# Reading a nanobody interface with a DUF2164 protein

The target is a bacterial DUF2164 domain-containing protein, and the sequence used may be a single domain of it. The site of interest lies on its helices.

Target sequence: MNRDDERMAFESIINDFITHYKNGPEMFASRANFDAFVNTEVRFHAKLLKVDFEKAKEALLAWVQQNHALEYSELI

Starting nanobody (VHH): QVQLVESGGGLVQAGGSLRLSCAASGFTFGIPAFYWYRQAPGKEREWVAAINLSRGTIRYADSVKGRFTISRDNAKNTVYLQMNSLKPEDTAVYYCNVDAFSPSGGVEEYWGQGTQVTVSA

A model of the two together, with the target as the first chain:
């Protein structure tokens, strides 16, 4: 997979996260809910897009830290 | 002891239909997603369809859209692949694949042994 395909895959995963955040704040309700989302939704998308799950997770977490730092900090 | 059992494969004429089943048992901590893959002779294994059980999200490979339907029964641990308008190009061994929660909190991947689908012209 080339860099452009990998980047588009990560963007798709992040866009899916944005959709769930707007429709369901439960994801940030507890660390368990957040971890469940990562281990189910991010893993599902990464597998179908043929990207490494750990890299996809890192990309999402970086985006969350930059765009939802307050909500994320309350999970730690 | 965990098990994935595919069934429903067979020989069918082009234009026909088959319904595959994947029954999962022994998965104590749950299965967030089921996948169907297939492998034709001399080709790499390819993804066909997937269902995310936490949200019900369904995805298909372009080559099967409109012809195949993935579904789940009320028992929650059995997934089906309804295959309509079958073509000789659909001939393959079809595999059930799951990502399952482990006792350690992670996810582990499991594969069934596969079921043969043969579509004659």
């Amino acid at each position: 997979m080339n860099r452009d395909d990998e980047r588009m895959a990560f963007e798709s995963i992040i866009n899916d996260f944005i959709t769930h955040y707007k429709n369901g704040p439960e994801m940030f309700a507890s660390r368990a809910n957040f971890d469940a989302f990562v281990n189910t939704e991010v893993r599902f998308h990464a597998k179908l897009l043929k990207v490494d799950f750990e890299k996809a997770k890192e990309a999402l977490l970086a985006w969350v830290q930059q765009n939802h730092a307050l909500e994320y900090s309350e999970l730690i | 002891q965990v098990q994935l059992v595919e069934s429903g494969g067979g020989l069918v004429q082009a234009g026909g239909s088959l319904r595959l089943s994947c029954a999962a048992s022994g998965f104590t901590f749950g299965i967030p997603a089921f996948y169907w893959y297939r492998q034709a002779p001399g080709k790499e294994r390819e993804w066909v369809a997937a269902i995310n059980l936490s949200r019900g999200t369904i995805r298909y490979a372009d080559s099967v859209k409109g012809r195949f339907t993935i579904s789940r029964d009320n028992a929650k641990n059995t997934v089906y692949l309804q295959m309509n308008s079958l073509k000789p190009e659909d001939t393959a061994v079809y595999y059930c694949n799951v990502d399952a929660f482990s006792p350690s909190g992670g996810v582990e991947e499991y594969w069934g042994q596969g079921t043969q689908v043969t579509v004659s012209a």

All structures and binding effects here are predicted by computation; none is measured. Numbering runs sequentially along each chain rather than following an antibody scheme. Each step makes one or more swaps in the current lead, the best binder so far, and is judged against it. Target residues are labelled as such, and all others belong to the binder.

## Step 1

Problem: The starting design cannot be placed reliably on the target, so E109 in CDR3 has no known partner. What does E109L do?

Solution: The modelled interface deteriorates. The placement stays uncertain, so no contact explains the cost of trading an acid for a hydrophobic side chain.

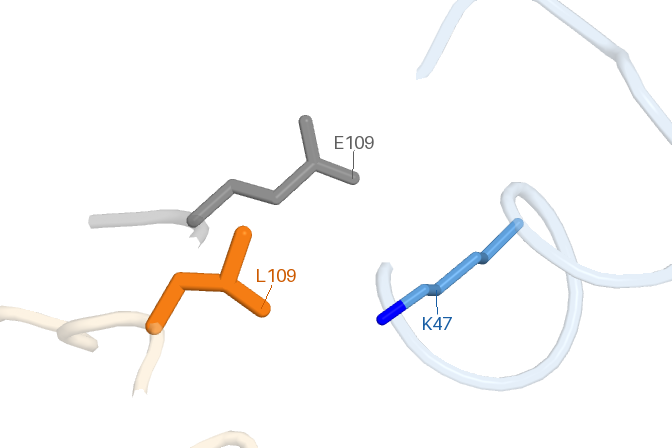
E109L near target K47, with the old side chain gray, the new one orange and target residues blue. In every panel, a dashed line is a polar contact in that particular model; the text goes by what most predictions agree on, which may be fewer bonds.

## Step 2

Problem: D99, another CDR3 acid, also lacks assigned contacts. How does D99N fare?

Solution: The modelled interface deteriorates, and the pose remains unsettled. Asparagine keeps the shape but not the charge, hinting that the charge is useful.

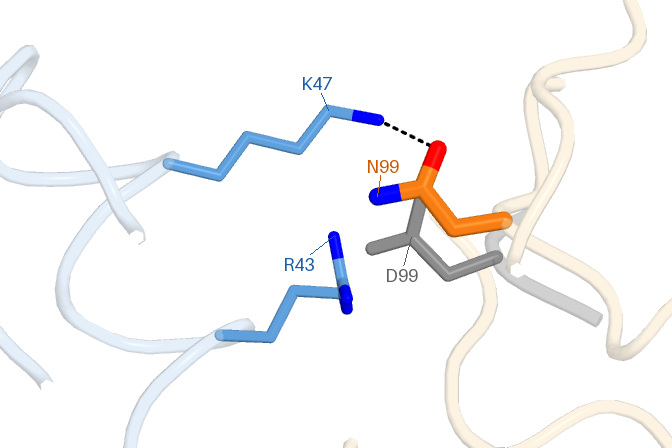
D99N with target R43 and K47.

## Step 3

Problem: N52 in CDR2 has no established partner. What follows from N52V?

Solution: This swap makes the modelled interface deteriorate. Valine's side chain cannot hydrogen-bond, but without a dependable pose the cause is unclear.

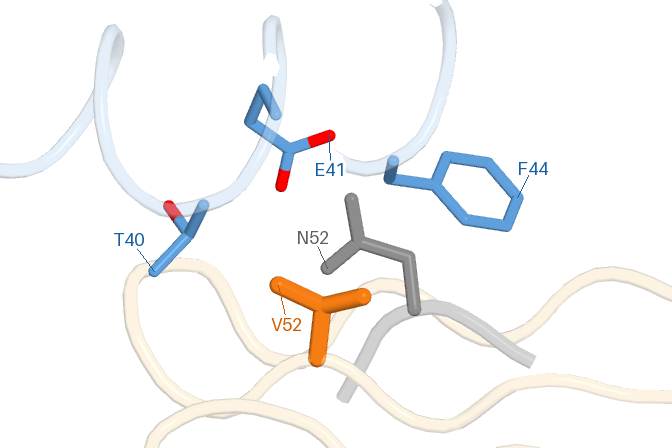
N52V with target T40, E41 and F44.

## Step 4

Problem: The contacts of Y35 in CDR1 are likewise unknown. What is the effect of Y35N?

Solution: The modelled interface deteriorates. No trustworthy placement emerges, though losing a broad aromatic surface is a plausible cost.

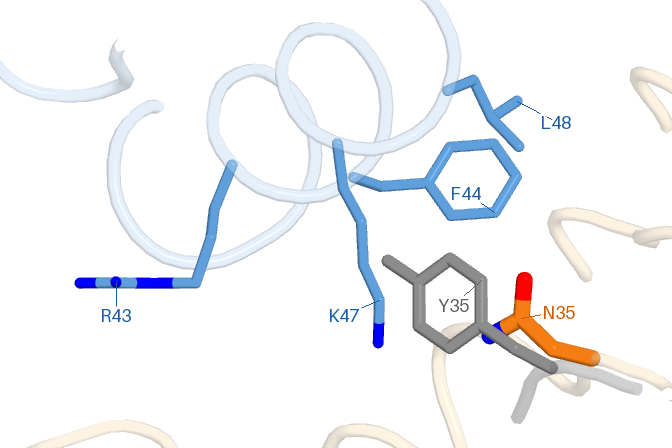
Y35N with target R43, F44, K47 and L48.

## Step 5

Problem: A33 is a small CDR1 residue with no assigned neighbours on the target. What does A33M bring?

Solution: With methionine, the modelled interface deteriorates. The binder is still not convincingly placed, so crowding is only a guess.

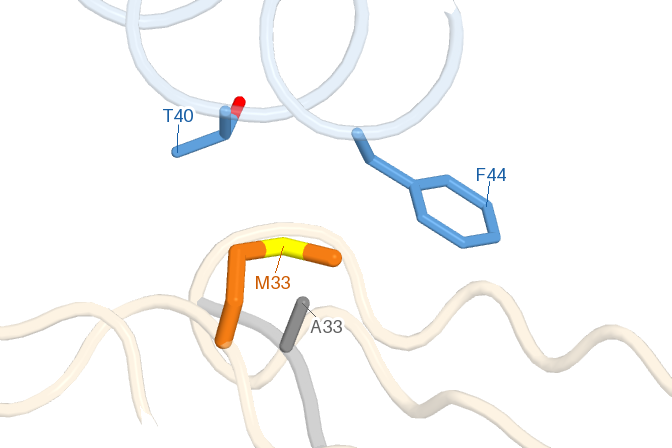
A33M with target T40 and F44.

## Step 6

Problem: A100 in CDR3 has no known partner either. How does A100S, which adds a hydroxyl, fare?

Solution: The modelled interface improves, and A100S enters the current lead, which now has a readable pose. S100 makes no consistent contact with the target, so the benefit may be indirect, perhaps through the loop's shape.

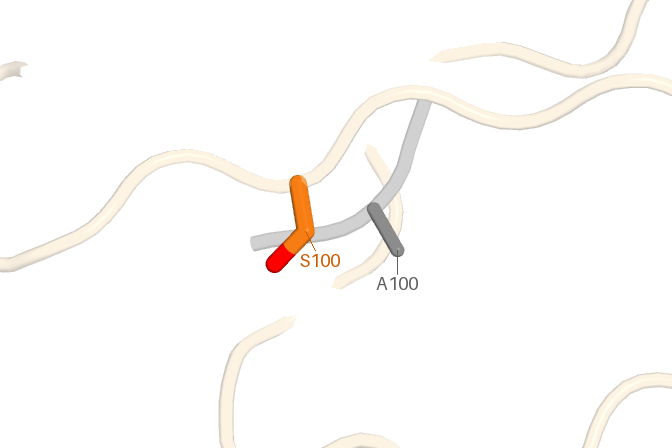
A100S, with no target residue close enough to draw.

## Step 7

Problem: N52 hydrogen-bonds to target E41 and rests against target F44, while D99 lies against target R43 and K47, forming salt bridges with both. What do N52W and D99L do together?

Solution: The modelled interface deteriorates sharply, and the pose becomes unreliable. Tryptophan may be too bulky and leucine cannot form salt bridges, but their effects cannot be separated.

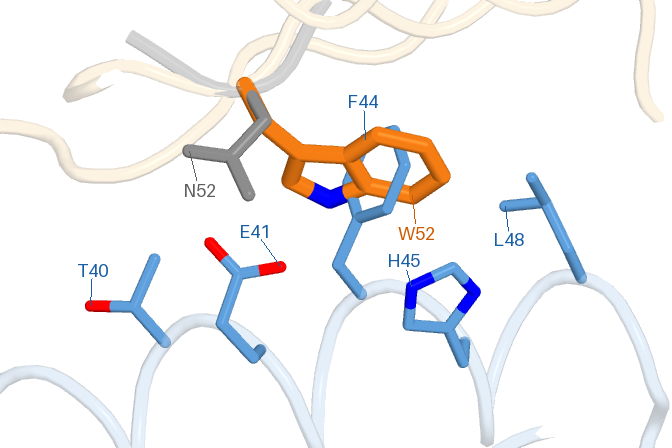
N52W, with the variant laid onto the earlier design's pose, beside target T40, E41, F44, H45 and L48.

## Step 8

Problem: E109 forms salt bridges with target R43 and K47. What happens with E109Q?

Solution: The modelled interface deteriorates, and the binder loses its clear placement. Glutamine is similar in size but neutral, so, as with leucine earlier, the missing charge is the likely cause.

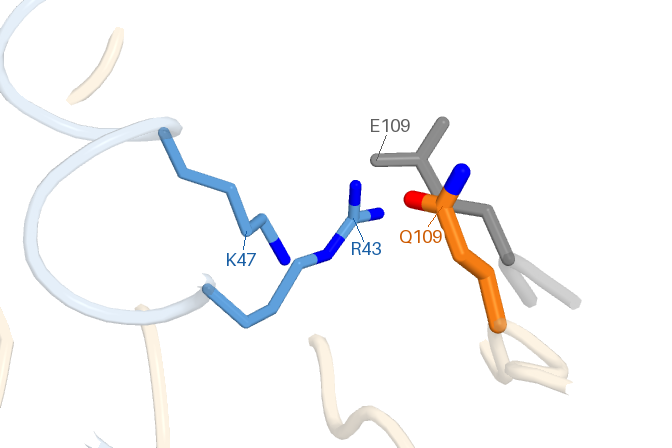
E109Q with target R43 and K47.

## Step 9

Problem: R55 in CDR2 forms salt bridges with target D16 and E41, hydrogen-bonds to target H20, and lies against the latter two. What does R55F do?

Solution: The modelled interface improves, so R55F joins the current lead. The ring nestles among target H20, M27, A36, F37 and E41, a partly hydrophobic patch that may repay the lost salt bridges.

Neighbours adjust too: S54 meets target T40, T57 hydrogen-bonds to target E41, and R59 reaches target H45. Meanwhile D99 lets go of target R43, and F101 of target N39.

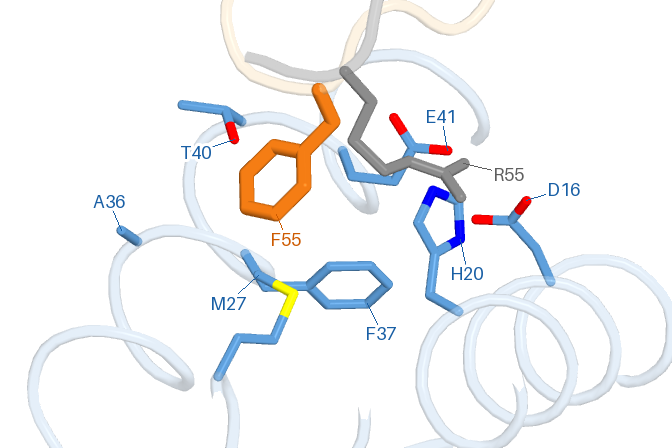
R55F with target D16, H20, M27, A36, F37, T40 and E41.

## Step 10

Problem: S54 in CDR2 sits against target T40. How does S54W fare?

Solution: The modelled interface deteriorates, although tryptophan touches both target A36 and T40. The contacts do not explain this; a large ring may suit the loop poorly.

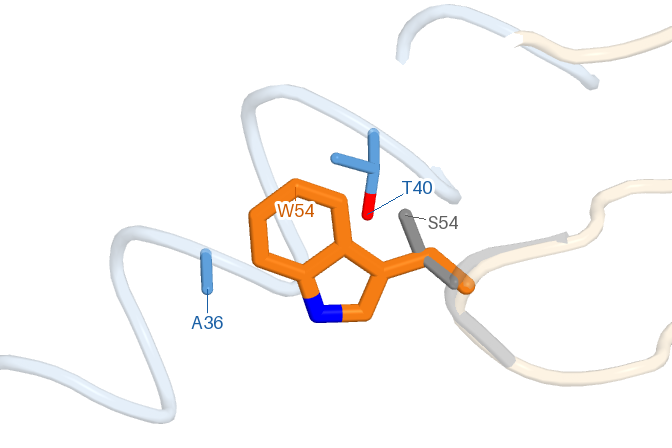
S54W with target A36 and T40.

## Step 11

Problem: A33 rests on target F44. What is the effect of A33K?

Solution: The modelled interface deteriorates severely, leaving no credible pose. Lysine, like methionine, is much longer than alanine, which suggests little room beside the target's ring.

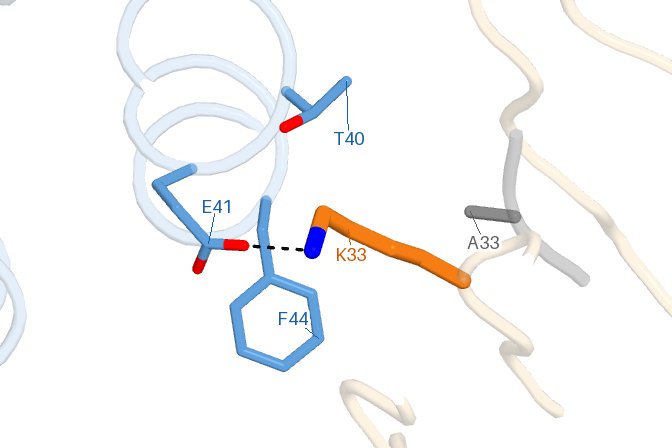
A33K with target T40, E41 and F44.

## Step 12

Problem: S54 still contacts target T40. What does S54H do?

Solution: Here the modelled interface deteriorates, even though histidine touches target A36 and T40 and R59 gains a salt bridge with target D16. Both rings tried add contact without benefit, so a small residue seems preferable.

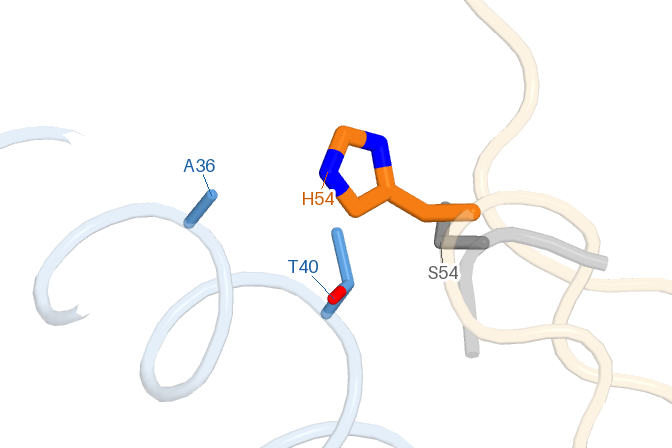
S54H with target A36 and T40.

## Step 13

Problem: S54 touches target T40, and F55 lies among target H20, M27, A36, F37 and E41. What comes of combining S54W and F55T?

Solution: The modelled interface deteriorates. W54 meets target A36 and T40. T55 keeps only target H20 and E41, hydrogen-bonding to the latter, and R59 leaves target F44. S54W is unfavorable alone, so this says little about threonine.

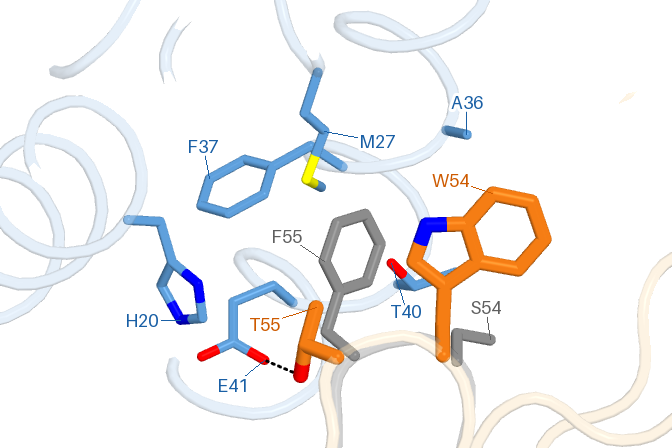
F55T and S54W with target H20, M27, A36, F37, T40 and E41.

## Step 14

Problem: A33 touches target F44, and Y35 spans target F44, K47 and L48. How do A33P and Y35R fare together?

Solution: The modelled interface deteriorates greatly, and the placement becomes doubtful. Proline may distort the backbone, and arginine may be repelled by target K47; either or both could be responsible.

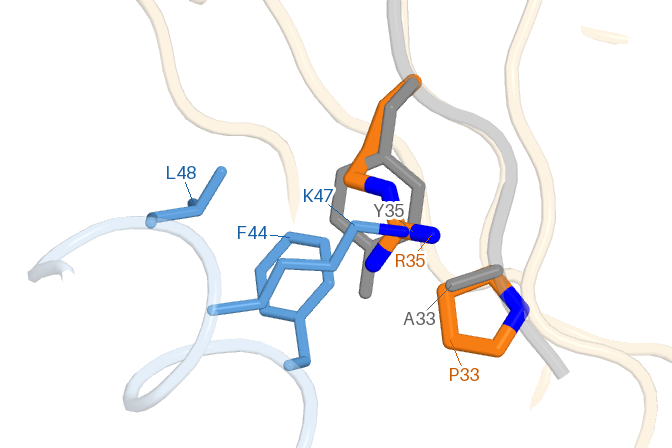
Y35R and A33P, with the variant laid onto the earlier design's pose, beside target F44, K47 and L48.

## Step 15

Problem: D99 now has a salt bridge with target K47. What does D99L do alone?

Solution: The modelled interface deteriorates. Leucine still leans on target K47 but cannot pair with its charge. Together with D99N, this points to a need for an acid.

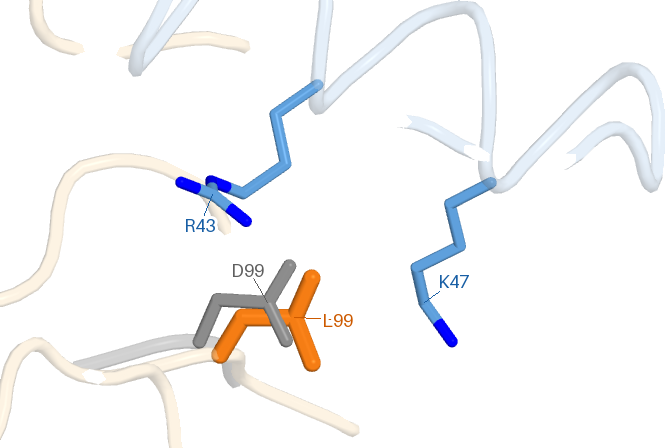
D99L with target R43 and K47.

## Step 16

Problem: Y35 covers target F44, K47 and L48. What follows from Y35L?

Solution: The modelled interface deteriorates steeply, and no dependable pose remains. Hydrophobicity alone seems insufficient. Asparagine, arginine and leucine all lack tyrosine's aromatic ring and phenolic hydroxyl, either of which may matter.

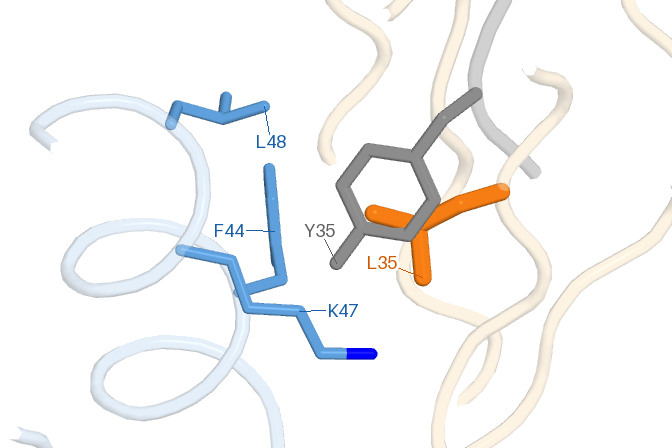
Y35L with target F44, K47 and L48.

## Step 17

Problem: N52 hydrogen-bonds to target E41 and touches target F44, while S54 meets target T40. What do N52L and S54W do together?

Solution: Under this pair, the modelled interface deteriorates. L52 touches target E41 and F44 without the hydrogen bond, and W54 contacts only target A36. P32 also loses target T40, and F55 loses target A36. The missing bond may contribute, but S54W already carries a cost.

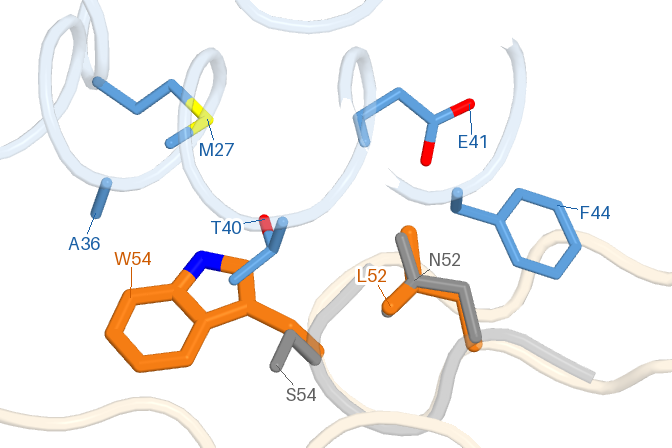
N52L and S54W with target M27, A36, T40, E41 and F44.

## Step 18

Problem: F55 contacts target H20, M27, A36, F37 and E41. T57, also in CDR2, hydrogen-bonds to target E41 and lies against it and target F44. How do F55T and T57S fare together?

Solution: The modelled interface improves, and both swaps pass into the current lead. T55 touches target H20 and E41 and hydrogen-bonds to the latter, while S57 hydrogen-bonds to both.

R59 trades target F44 for contact with target L49 and a hydrogen bond to target S12. The G105 backbone bonds to target R43, and P32 and S54 leave target T40. Two small hydroxyl side chains may let the binder settle into a better polar network, though neither swap can be credited alone.

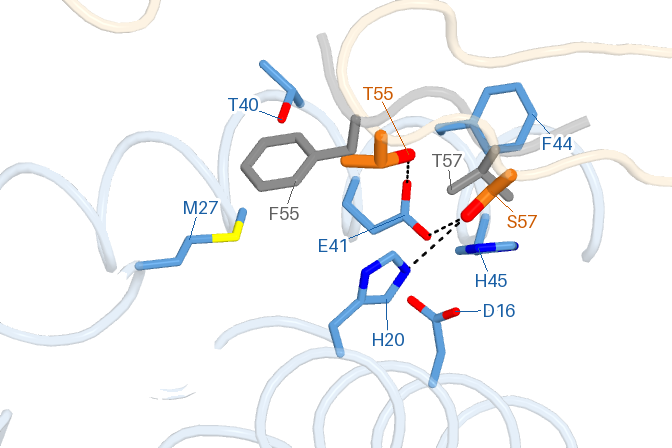
F55T and T57S with target D16, H20, M27, T40, E41, F44 and H45.

## Step 19

Problem: G106 in CDR3 only grazes target N39. What does G106H do?

Solution: The modelled interface deteriorates markedly. Histidine finds no lasting partner. Framework W47 loses its hydrogen bond to the backbone of target L48, and R59 loses target S12 and L49, forming a salt bridge with target D16 instead. P32 and S54 return to target T40. These distant changes suggest that the loop needs glycine's flexibility and that replacing it shifts the whole binder.

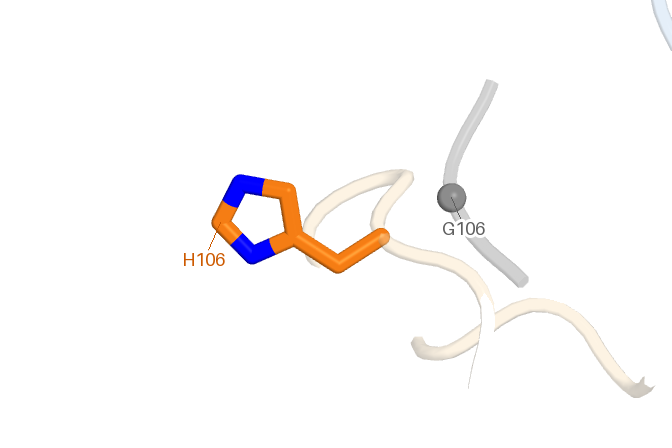
G106H, with the old binder laid onto the new pose and no target residue close enough to draw.

## The resulting design

The best design comes from step 18 and differs from the start by A100S, R55T (by way of phenylalanine) and T57S. Its modelled interface is greatly improved, although the prediction is only moderately confident.

Final sequence: QVQLVESGGGLVQAGGSLRLSCAASGFTFGIPAFYWYRQAPGKEREWVAAINLSTGSIRYADSVKGRFTISRDNAKNTVYLQMNSLKPEDTAVYYCNVDSFSPSGGVEEYWGQGTQVTVSA

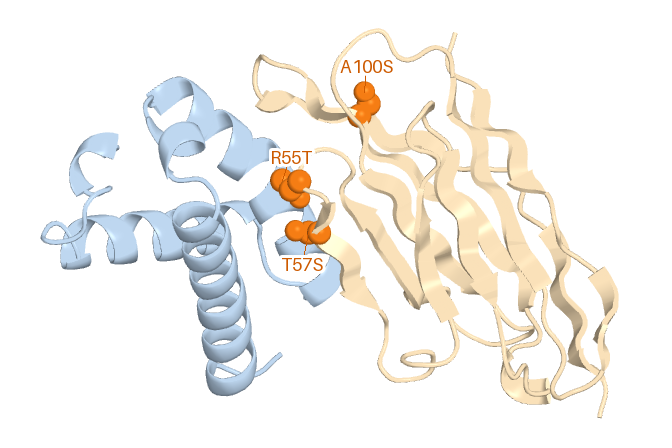
The whole final complex, with the target pale blue, the binder pale orange and side chains that differ from the start as orange spheres.

## What this target wants

The predictions favor a snug cover over target F44 and L48, supplied by small A33 and A50, aromatic Y35 and framework W47. Beside it, they favor acids at binder positions 99 and 109, which pair with target K47 while N97 adds a hydrogen bond. F101, V107 and the G105 backbone engage target R43.

Around target H20 and E41, they favor compact hydrogen-bonding side chains: N52, T55 and S57. Phenylalanine at 55 also outperforms arginine. R59 extends the interface to target S12, H45, L48 and L49, and S100 appears to help indirectly. Several of these residues, including W47, A50 and R59, are never swapped, so their roles rest on modelled contacts alone.

The predictions disfavor neutralizing either acid, lengthening A33, replacing Y35, making position 52 hydrophobic, putting a ring at 54 and exchanging G106 for histidine.